A binder for this site on the DUF3574 domain-containing protein of a Verrucomicrobiota bacterium had to cover a largely polar surface, where an exposed tryptophan lay among acidic and basic side chains, with loops on either side. Burying such groups costs them their water, so they need partners of suitable shape and charge. Every structure and every effect on binding described here was computed rather than measured.

Target sequence: MKRRIMQKGWVVLALSLVLGAYDPTCGAAPATAVPAAADMPAEWVKTEIYFGRDLPGGQEISRWAWADFMDKVLTQHFPKGLTVYEAYGQMQHADGRIEKQSTWVVAVVHPKDPAIDKTIQEIINVFRKQFNKAQVVHVSTPVISARFYAD

Starting minibinder, 64 residues: MSPALELLKTVKRVLEFSAVKDDGRLIISFEAEDRSGEEEEYIVEFASEEEAREFADELRKLLQ

Co-folded model of the target and the binder:
């Protein structure tokens, strides 16, 4: 069974994603990684990854493909938890055209750790390879503290 | 071995893939380089979600 070669298109989404949201719901923190017995504050980071939904040719990443990516890539790397929410981004091109794109935002609170940074880069690389270089914005914010509370 | 997984034996690397679920059918399309160096687009349909997810896992291993 043979098929056409897919066309590739690029849209810079970075400016539009920054307008999206800074409203992470942090319900899952790796509390087990920071026992109080050491009396040392761990440096914690909130990482937000804005995954653009657009594919070349005016197509969008389907909800099934996103759910599969979440299960097989995202959760596999962050099994202790992550938060996902939907957002919109937009930008204006030099010719005045406004481009809009739905996004998925993944938020995870984790210790500051180069190994975790490498894991995040791997996730972004897989997403961009799988979805024909779909746009991604990656933001990391230091936080004062993180605590995990669960039954 | 499924026919879809047999197809991957002829594939050198995967460039990209996407999937849709339409009317209960799962369709995965992917662009890949075969062992002769030709880039082609493939479309595969799955009857079960489990088979489609397994195939997507195999495609991810070949992503470049």
């Amino acid at each position: 069974m043979k098929r056409r070669i897919m066309q590739k298109g690029w849209v810079v989404l970075a400016l539009s994603l920054v307008l999206g949201a800074y409203d992470p719901t942090c319900g899952a923190a790796p509390a087990t990684a920071v026992p109080a017995a050491a009396d040392m504050p761990a440096e914690w980071v909130k990482t937000e990854i804005y995954f653009g939904r657009d594919l070349p040719g005016g197509q969008e990443i389907s909800r099934w493909a996103w759910a599969d990516f979440m299960d097989k890539v995202l959760t596999q790397h962050f099994p202790k938890g992550l938060t996902v929410y939907e957002a919109y981004g937009q930008m204006q091109h030099a010719d005045g055209r406004i481009e809009k794109q739905s996004t998925w935002v993944v938020a995870v609170v984790h210790p500051k750790d180069p190994a975790i940074d490498k894991t995040i880069q791997e996730i972004i690389n897989v997403f961009r390879k799988q979805f024909n270089k779909a746009q991604v914005v990656h933001v990391s914010t230091p936080v004062i503290s993180a605590r995990f509370y669960a039954d | 071995m499924s026919p879809a997984l047999e197809l991957l034996k002829t594939v050198k690397r995967v460039l990209e893939f996407s999937a849709v679920k339409d009317d209960g059918r799962l369709i995965i399309s992917f662009e890949a380089e075969d062992r002769s160096g030709e880039e082609e687009e493939y479309i595969v349909e799955f009857a079960s979600e489990e088979e489609a997810r397994e195939f997507a896992d195999e495609l991810r291993k070949l992503l470049q």

In the starting model, the binder's first strand met target S62, Q130 and N132, while its second helix faced target W64, D68, D71 and K72. Each step was compared with the parent sequence, the best design up to that point. Residues belong to the binder unless marked as the target's.

## Step 1: A56→F

A56, in the second helix, only grazed target D68. Its replacement with phenylalanine was predicted to be strongly deleterious and was dropped. The variant had no reliable pose, possibly because the interface, as arranged in this parent sequence, could not accommodate the ring.

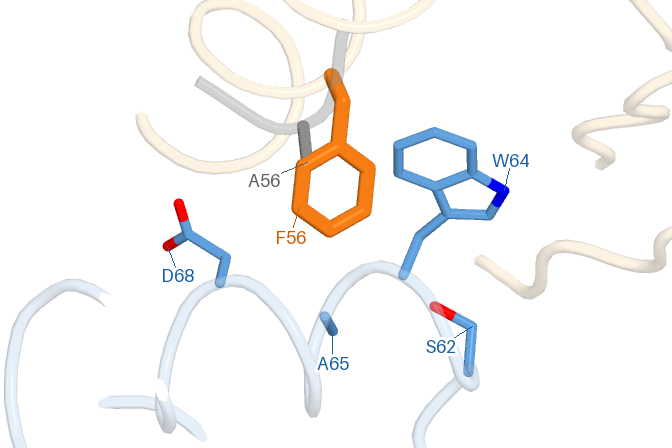
A56→F near target W64, A65 and D68, with the old side chain gray, the new one orange and target residues blue. Only one of the repeated predictions is pictured each time, with dashes for its possible hydrogen bonds; the description keeps to bonds found in a majority of the models.

## Step 2: E31→D

E31, on the second strand, had no consistent contact with the target. Shortening it to aspartate was predicted to be neutral, and the parent sequence stood. The pose shifted and D31 brushed target I5, but a conservative edit outside the main interface presumably had little to offer.

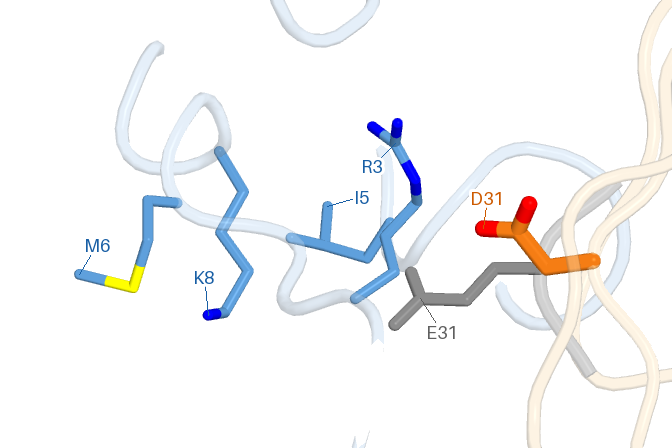
E31→D with target R3, I5, M6 and K8.

## Step 3: E16→A

E16, on the first strand, rested against target N132. Alanine here was predicted to be beneficial, and the variant became the parent sequence. A16 still touched target N132 in a shifted pose, so the contacts did not explain the gain. Removing a carboxylate with no charged partner may have lowered the cost of shedding water.

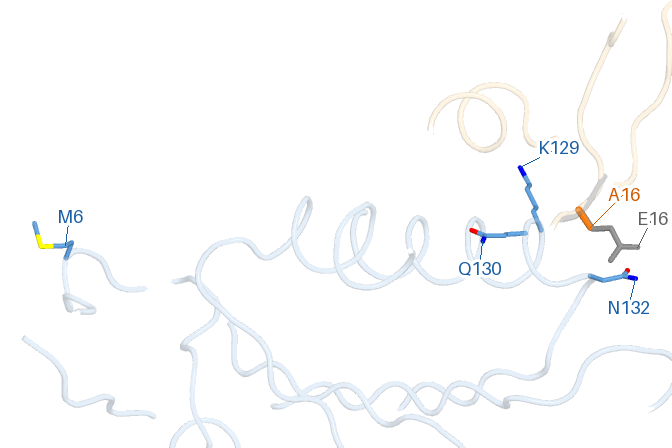
E16→A with target K129, Q130 and N132.

## Step 4: A16→W, F17→H, R60→Y and Q64→E

On the first strand, A16 touched target N132, and F17 lay against target Q130 with a hydrogen bond between their backbones. R60, in the second helix, formed a salt bridge to target D68, contacted target V73 and hydrogen-bonded to target Q130. The terminal Q64 grazed target K129.

Together the edits were predicted to be strongly deleterious and were discarded. No credible pose emerged. Loss of the arginine's charge was a plausible cause, but could not be separated from the other edits.

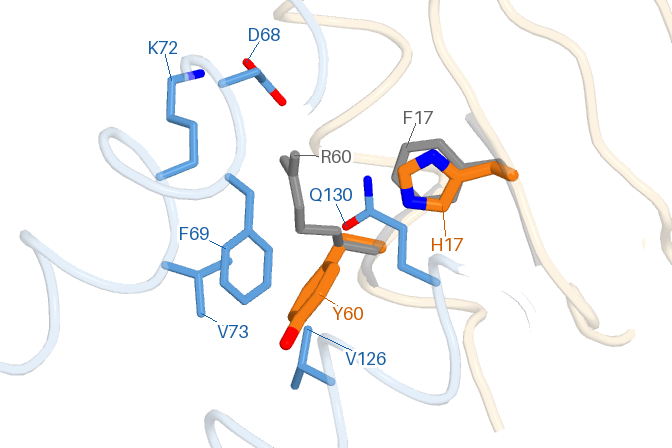
R60→Y and F17→H overlaid on the parent pose, with target D68, K72, V73 and Q130.

## Step 5: L26→P

The loop residue L26 lay against target W64. The prediction for proline was deleterious, and leucine stayed. P26 still reached the tryptophan, but S18 lost contact with target F131 and E49 lost its hydrogen bond to target W64. Proline restricts the backbone and may have disturbed how this parent sequence sat on the target.

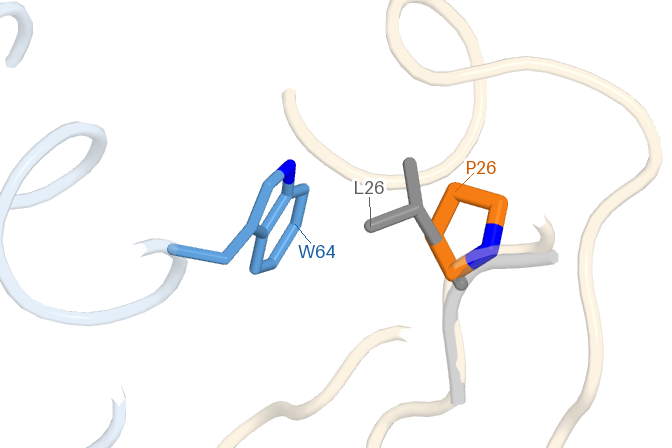
L26→P beside target W64, with the old binder overlaid on the new pose.

## Step 6: L63→Q

Near the binder's C-terminus, L63 nestled against target K129 and Q130. Glutamine was predicted to be strongly deleterious and was not kept. The complex could not be modelled with confidence. Although both target residues have polar tips, their hydrocarbon stems probably suited a nonpolar neighbor.

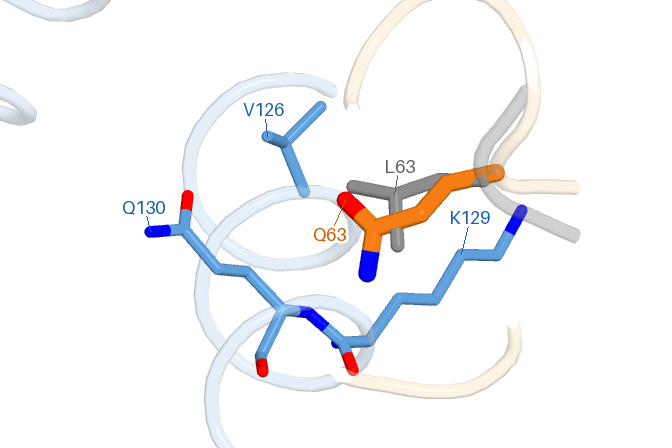
L63→Q overlaid on the parent pose, with target V126, K129 and Q130.

## Step 7: A19→G

A19, at the end of the first strand, hydrogen-bonded through its backbone to target S62 and touched target W64. Removal of its methyl group was predicted to be beneficial, and G19 entered the parent sequence.

The hydrogen bond survived as the pose shifted. Both G19 and the binder's R53 were now out of contact with target W64, while I28 reached it and V20 met target S62. Glycine's small size and flexibility probably let the strand settle more comfortably beside the tryptophan.

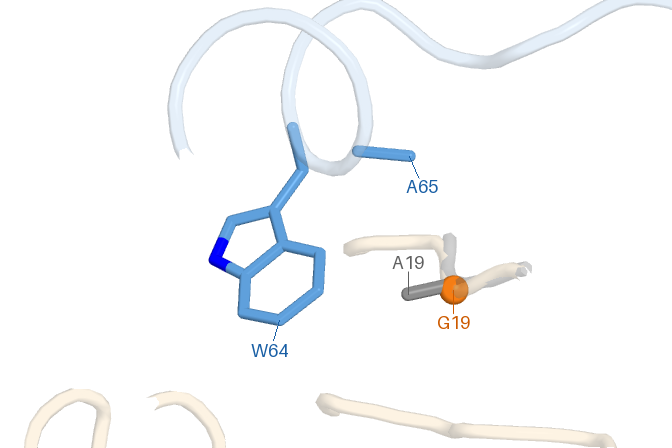
A19→G near target W64 and A65, with the old binder overlaid on the new pose.

## Step 8: L26→P

L26 still contacted target W64 in the parent sequence carrying G19. This time proline was predicted to be neutral, and it was not adopted.

P26 kept that contact in a shifted pose. G19 gained a hydrogen bond to the backbone of target S62, S18 reached target L55, and V20 moved from target S62 to target Q59. In exchange, K21 left target W64 and E49 lost its hydrogen bond to it. Since only position 19 differed from step 5, glycine apparently allowed the binder to compensate for the proline.

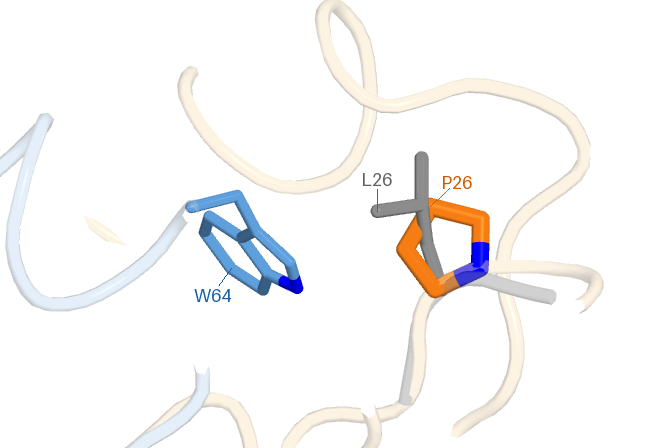
L26→P and target W64, with the old binder superposed on the new pose.

## Step 9: A16→H, L26→P, I28→V and A56→F

A16 touched target N132, L26 and the second-strand residue I28 both lay against target W64, and A56 grazed target D68. The combination was predicted to be beneficial, and all four edits were carried forward.

H16, P26 and V28 kept their predecessors' partners, while F56 packed against target W64, A65 and D68. As the pose shifted, G19 bonded to the backbone of target S62, V20 traded target S62 for target Q59, and D22 gained a salt bridge to target R53. K21 again left target W64, and E49 lost its hydrogen bond to it.

The phenylalanine that had been unfavorable in step 1 was now accommodated, perhaps because G19, P26 and V28 left more room around the tryptophan. No single edit could be credited with the gain.

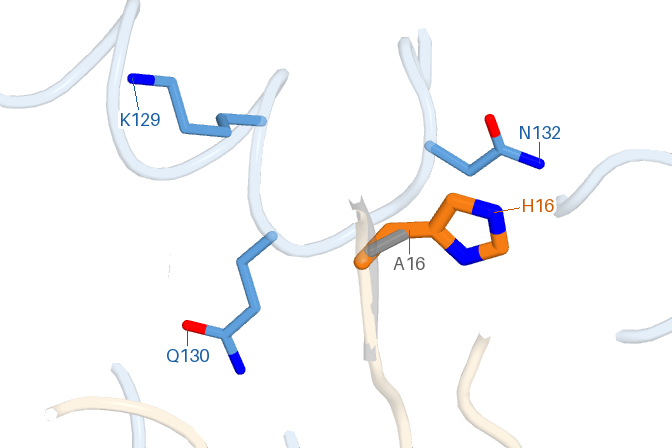
A16→H with target K129, Q130 and N132.

## Step 10: F17→E, D22→K, F56→W and R60→K

F17 held target Q130 through packing and a backbone hydrogen bond. The loop residue D22 formed salt bridges with target R53 and R63, touched target S62 and hydrogen-bonded to the backbone of target R63. F56 covered target W64, A65 and D68, and R60 paired with target D68 while lying against the like-charged target K72.

This set was predicted to be strongly deleterious, leaving the parent sequence unchanged. No dependable pose was found. A lysine facing the target's arginines was an obvious liability, although the other edits may have contributed.

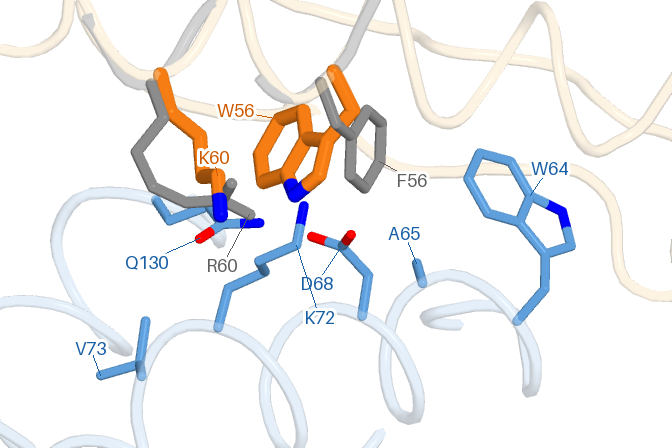
F56→W and R60→K overlaid on the parent pose, with target W64, A65, D68 and K72.

## Step 11: L15→F, F17→L, E49→H and D57→Q

On the first strand, L15 skimmed target K129 and F17 engaged target Q130. In the second helix, E49 touched target W64, and D57 formed a salt bridge with target K72 while sitting near the like-charged target D68.

A strongly deleterious effect was predicted, and the edits were set aside. The variant lacked a trustworthy pose. Losing the ring at 17 or the charge at 57 could have mattered, but neither was tested alone.

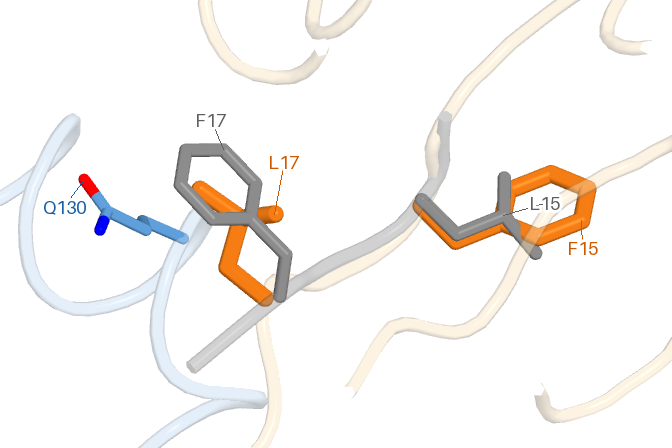
F17→L and L15→F overlaid on the parent pose, with target Q130.

## Step 12: R60→I

R60 paired with target D68 and lay along target K72. Isoleucine was predicted to be strongly deleterious, so arginine remained. The variant's placement was uncertain. A short, branched hydrocarbon could neither reach as far nor balance the aspartate's charge, which suggested that the arginine was worth its proximity to the target lysine.

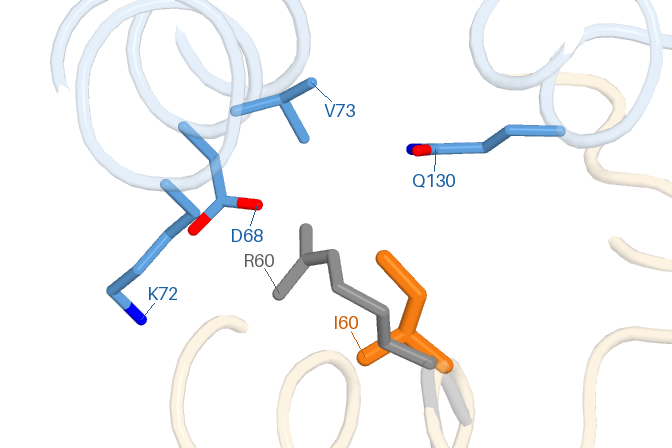
R60→I overlaid on the parent pose, with target D68, K72, V73 and Q130.

## Step 13: G19→A

G19 was hydrogen-bonded to target S62, including a link between their backbones. Restoring alanine was predicted to be strongly deleterious, and glycine was retained.

A19 touched target W64 and kept a hydrogen bond to target S62, but the backbone pairing disappeared. The pose shifted, with K21 returning to target W64 and R60 to target V73 and Q130. Meanwhile V20 left target Q59, and D22 lost its salt bridge to target R53 and its bond to the backbone of target R63. The methyl group appeared to hold the strand and following loop away from their partners.

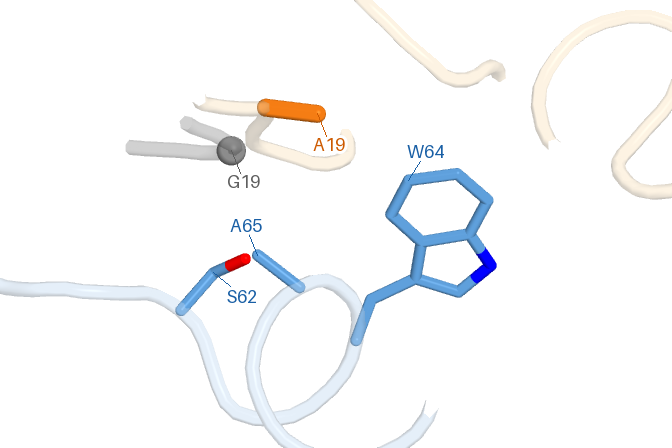
G19→A with target S62, W64 and A65.

## Step 14: S18→A

S18, on the first strand, contacted target F131. Removing its hydroxyl was predicted to be deleterious, and the edit was dropped. A18 touched both target L55 and F131, but D22 lost its salt bridge to target R63. Serine may have helped position the nearby loop, though its own contacts did not show how.

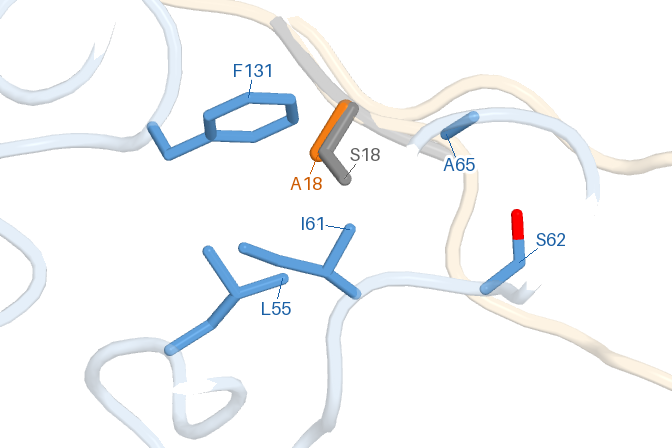
S18→A with target L55, I61, S62 and F131.

## Step 15: D22→S, E49→Q, D57→T and R60→E

D22 paired with target R53 and R63, E49 touched target W64, D57 paired with target K72, and R60 with target D68. Changing all four was predicted to be strongly deleterious, and none was kept. No convincing pose resulted. The edits removed acidic partners for the target's basic residues and set a glutamate opposite target D68, so mismatched charge was a likely, though not isolated, cause.

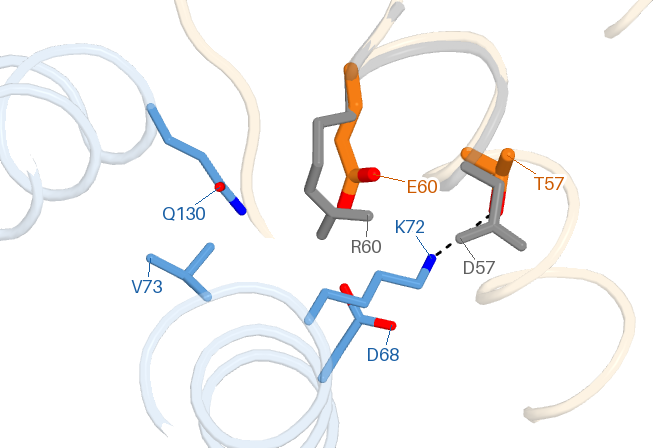
R60→E and D57→T with target D68, K72, V73 and Q130.

## Step 16: L15→I

L15 made only glancing contact with target K129. The exchange for isoleucine was predicted to be neutral, and the parent sequence stood. I15 made the same marginal contact, consistent with a peripheral position that accepted either isomer.

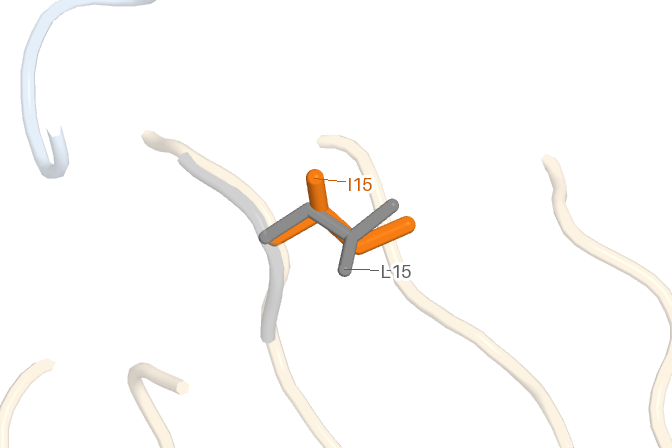
L15→I, with no target residue close enough to be drawn.

## Step 17: D22→R

D22 lay against target S62 and R63, with salt bridges to target R53 and R63 and a hydrogen bond to the latter's backbone. The charge reversal was predicted to be strongly deleterious and was discarded. R22 made no stable contact with the target, probably because the arginines that had attracted the aspartate now repelled it.

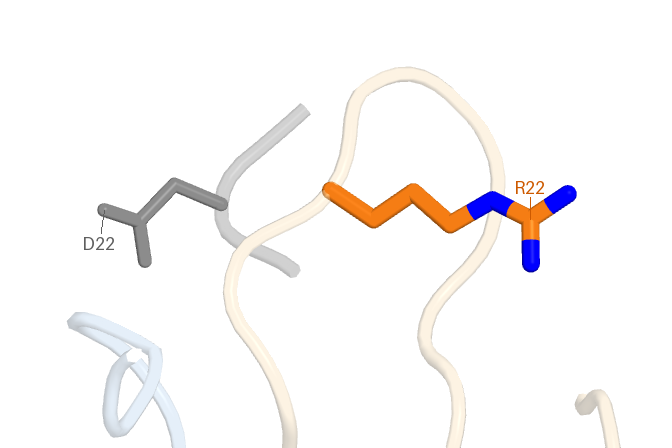
D22→R, with the old binder overlaid on the new pose and no target residue close enough to be drawn.

## Step 18: L63→H

L63 rested on target K129 and Q130. Histidine was predicted to be deleterious, and leucine was kept. H63 preserved those contacts and added a hydrogen bond to the backbone of target K129, but D22 lost its salt bridge to target R63. As with glutamine in step 6, a more polar side chain seemed a poorer fit, even with a new hydrogen bond.

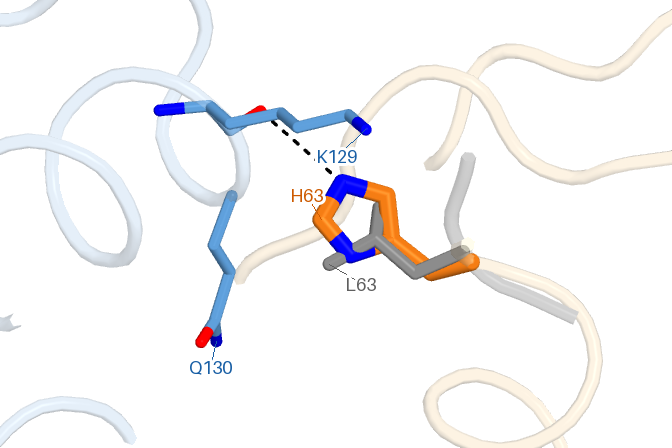
L63→H with target K129 and Q130, and the old binder overlaid on the new pose.

## The resulting design and the target's preferences

The best design came from step 9 and differed from the start by E16→H, A19→G, L26→P, I28→V and A56→F. Its interface was modelled with confidence, and the edits together were predicted to be strongly beneficial.

Final sequence: MSPALELLKTVKRVLHFSGVKDDGRPIVSFEAEDRSGEEEEYIVEFASEEEAREFFDELRKLLQ

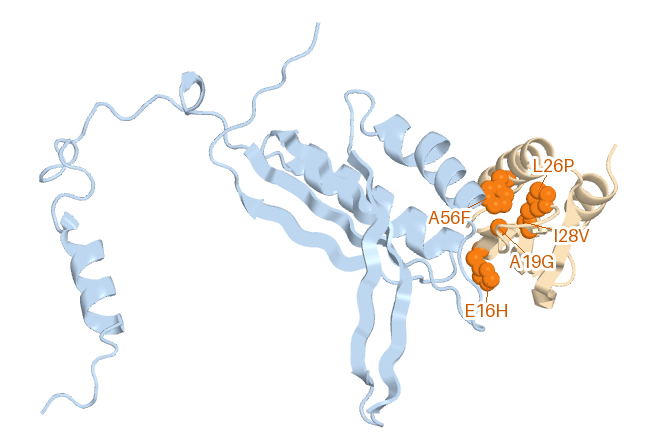
The final complex, with the target pale blue, the binder pale orange and side chains that differ from the start as orange spheres.

The predictions favored backbone pairing at both ends of the site, F17 with target Q130 and G19 with target S62. Position 19 needed glycine rather than even a methyl group, and serine was preferred to alanine at 18. Target W64 was enclosed by P26, V28, E49, A52, R53 and F56, but proline at 26 and phenylalanine at 56 depended on their surroundings and were unfavorable when introduced alone before G19.

Among the charged positions, the predictions favored an acid at 22, facing target R53 and R63, and arginine at 60, facing target D68. The binder's R53 also paired with target D68 and D71, and D57 with target K72, although neither was tested alone. Leucine suited position 63, alanine was preferred to glutamate at 16, where histidine was later accepted, and positions 15 and 31 tolerated conservative edits. The edits to avoid were a positive charge at 22, a short hydrophobic residue at 60, a polar one at 63 and added bulk at 19. Every variant that replaced F17 was also predicted to be strongly deleterious, though always alongside other edits.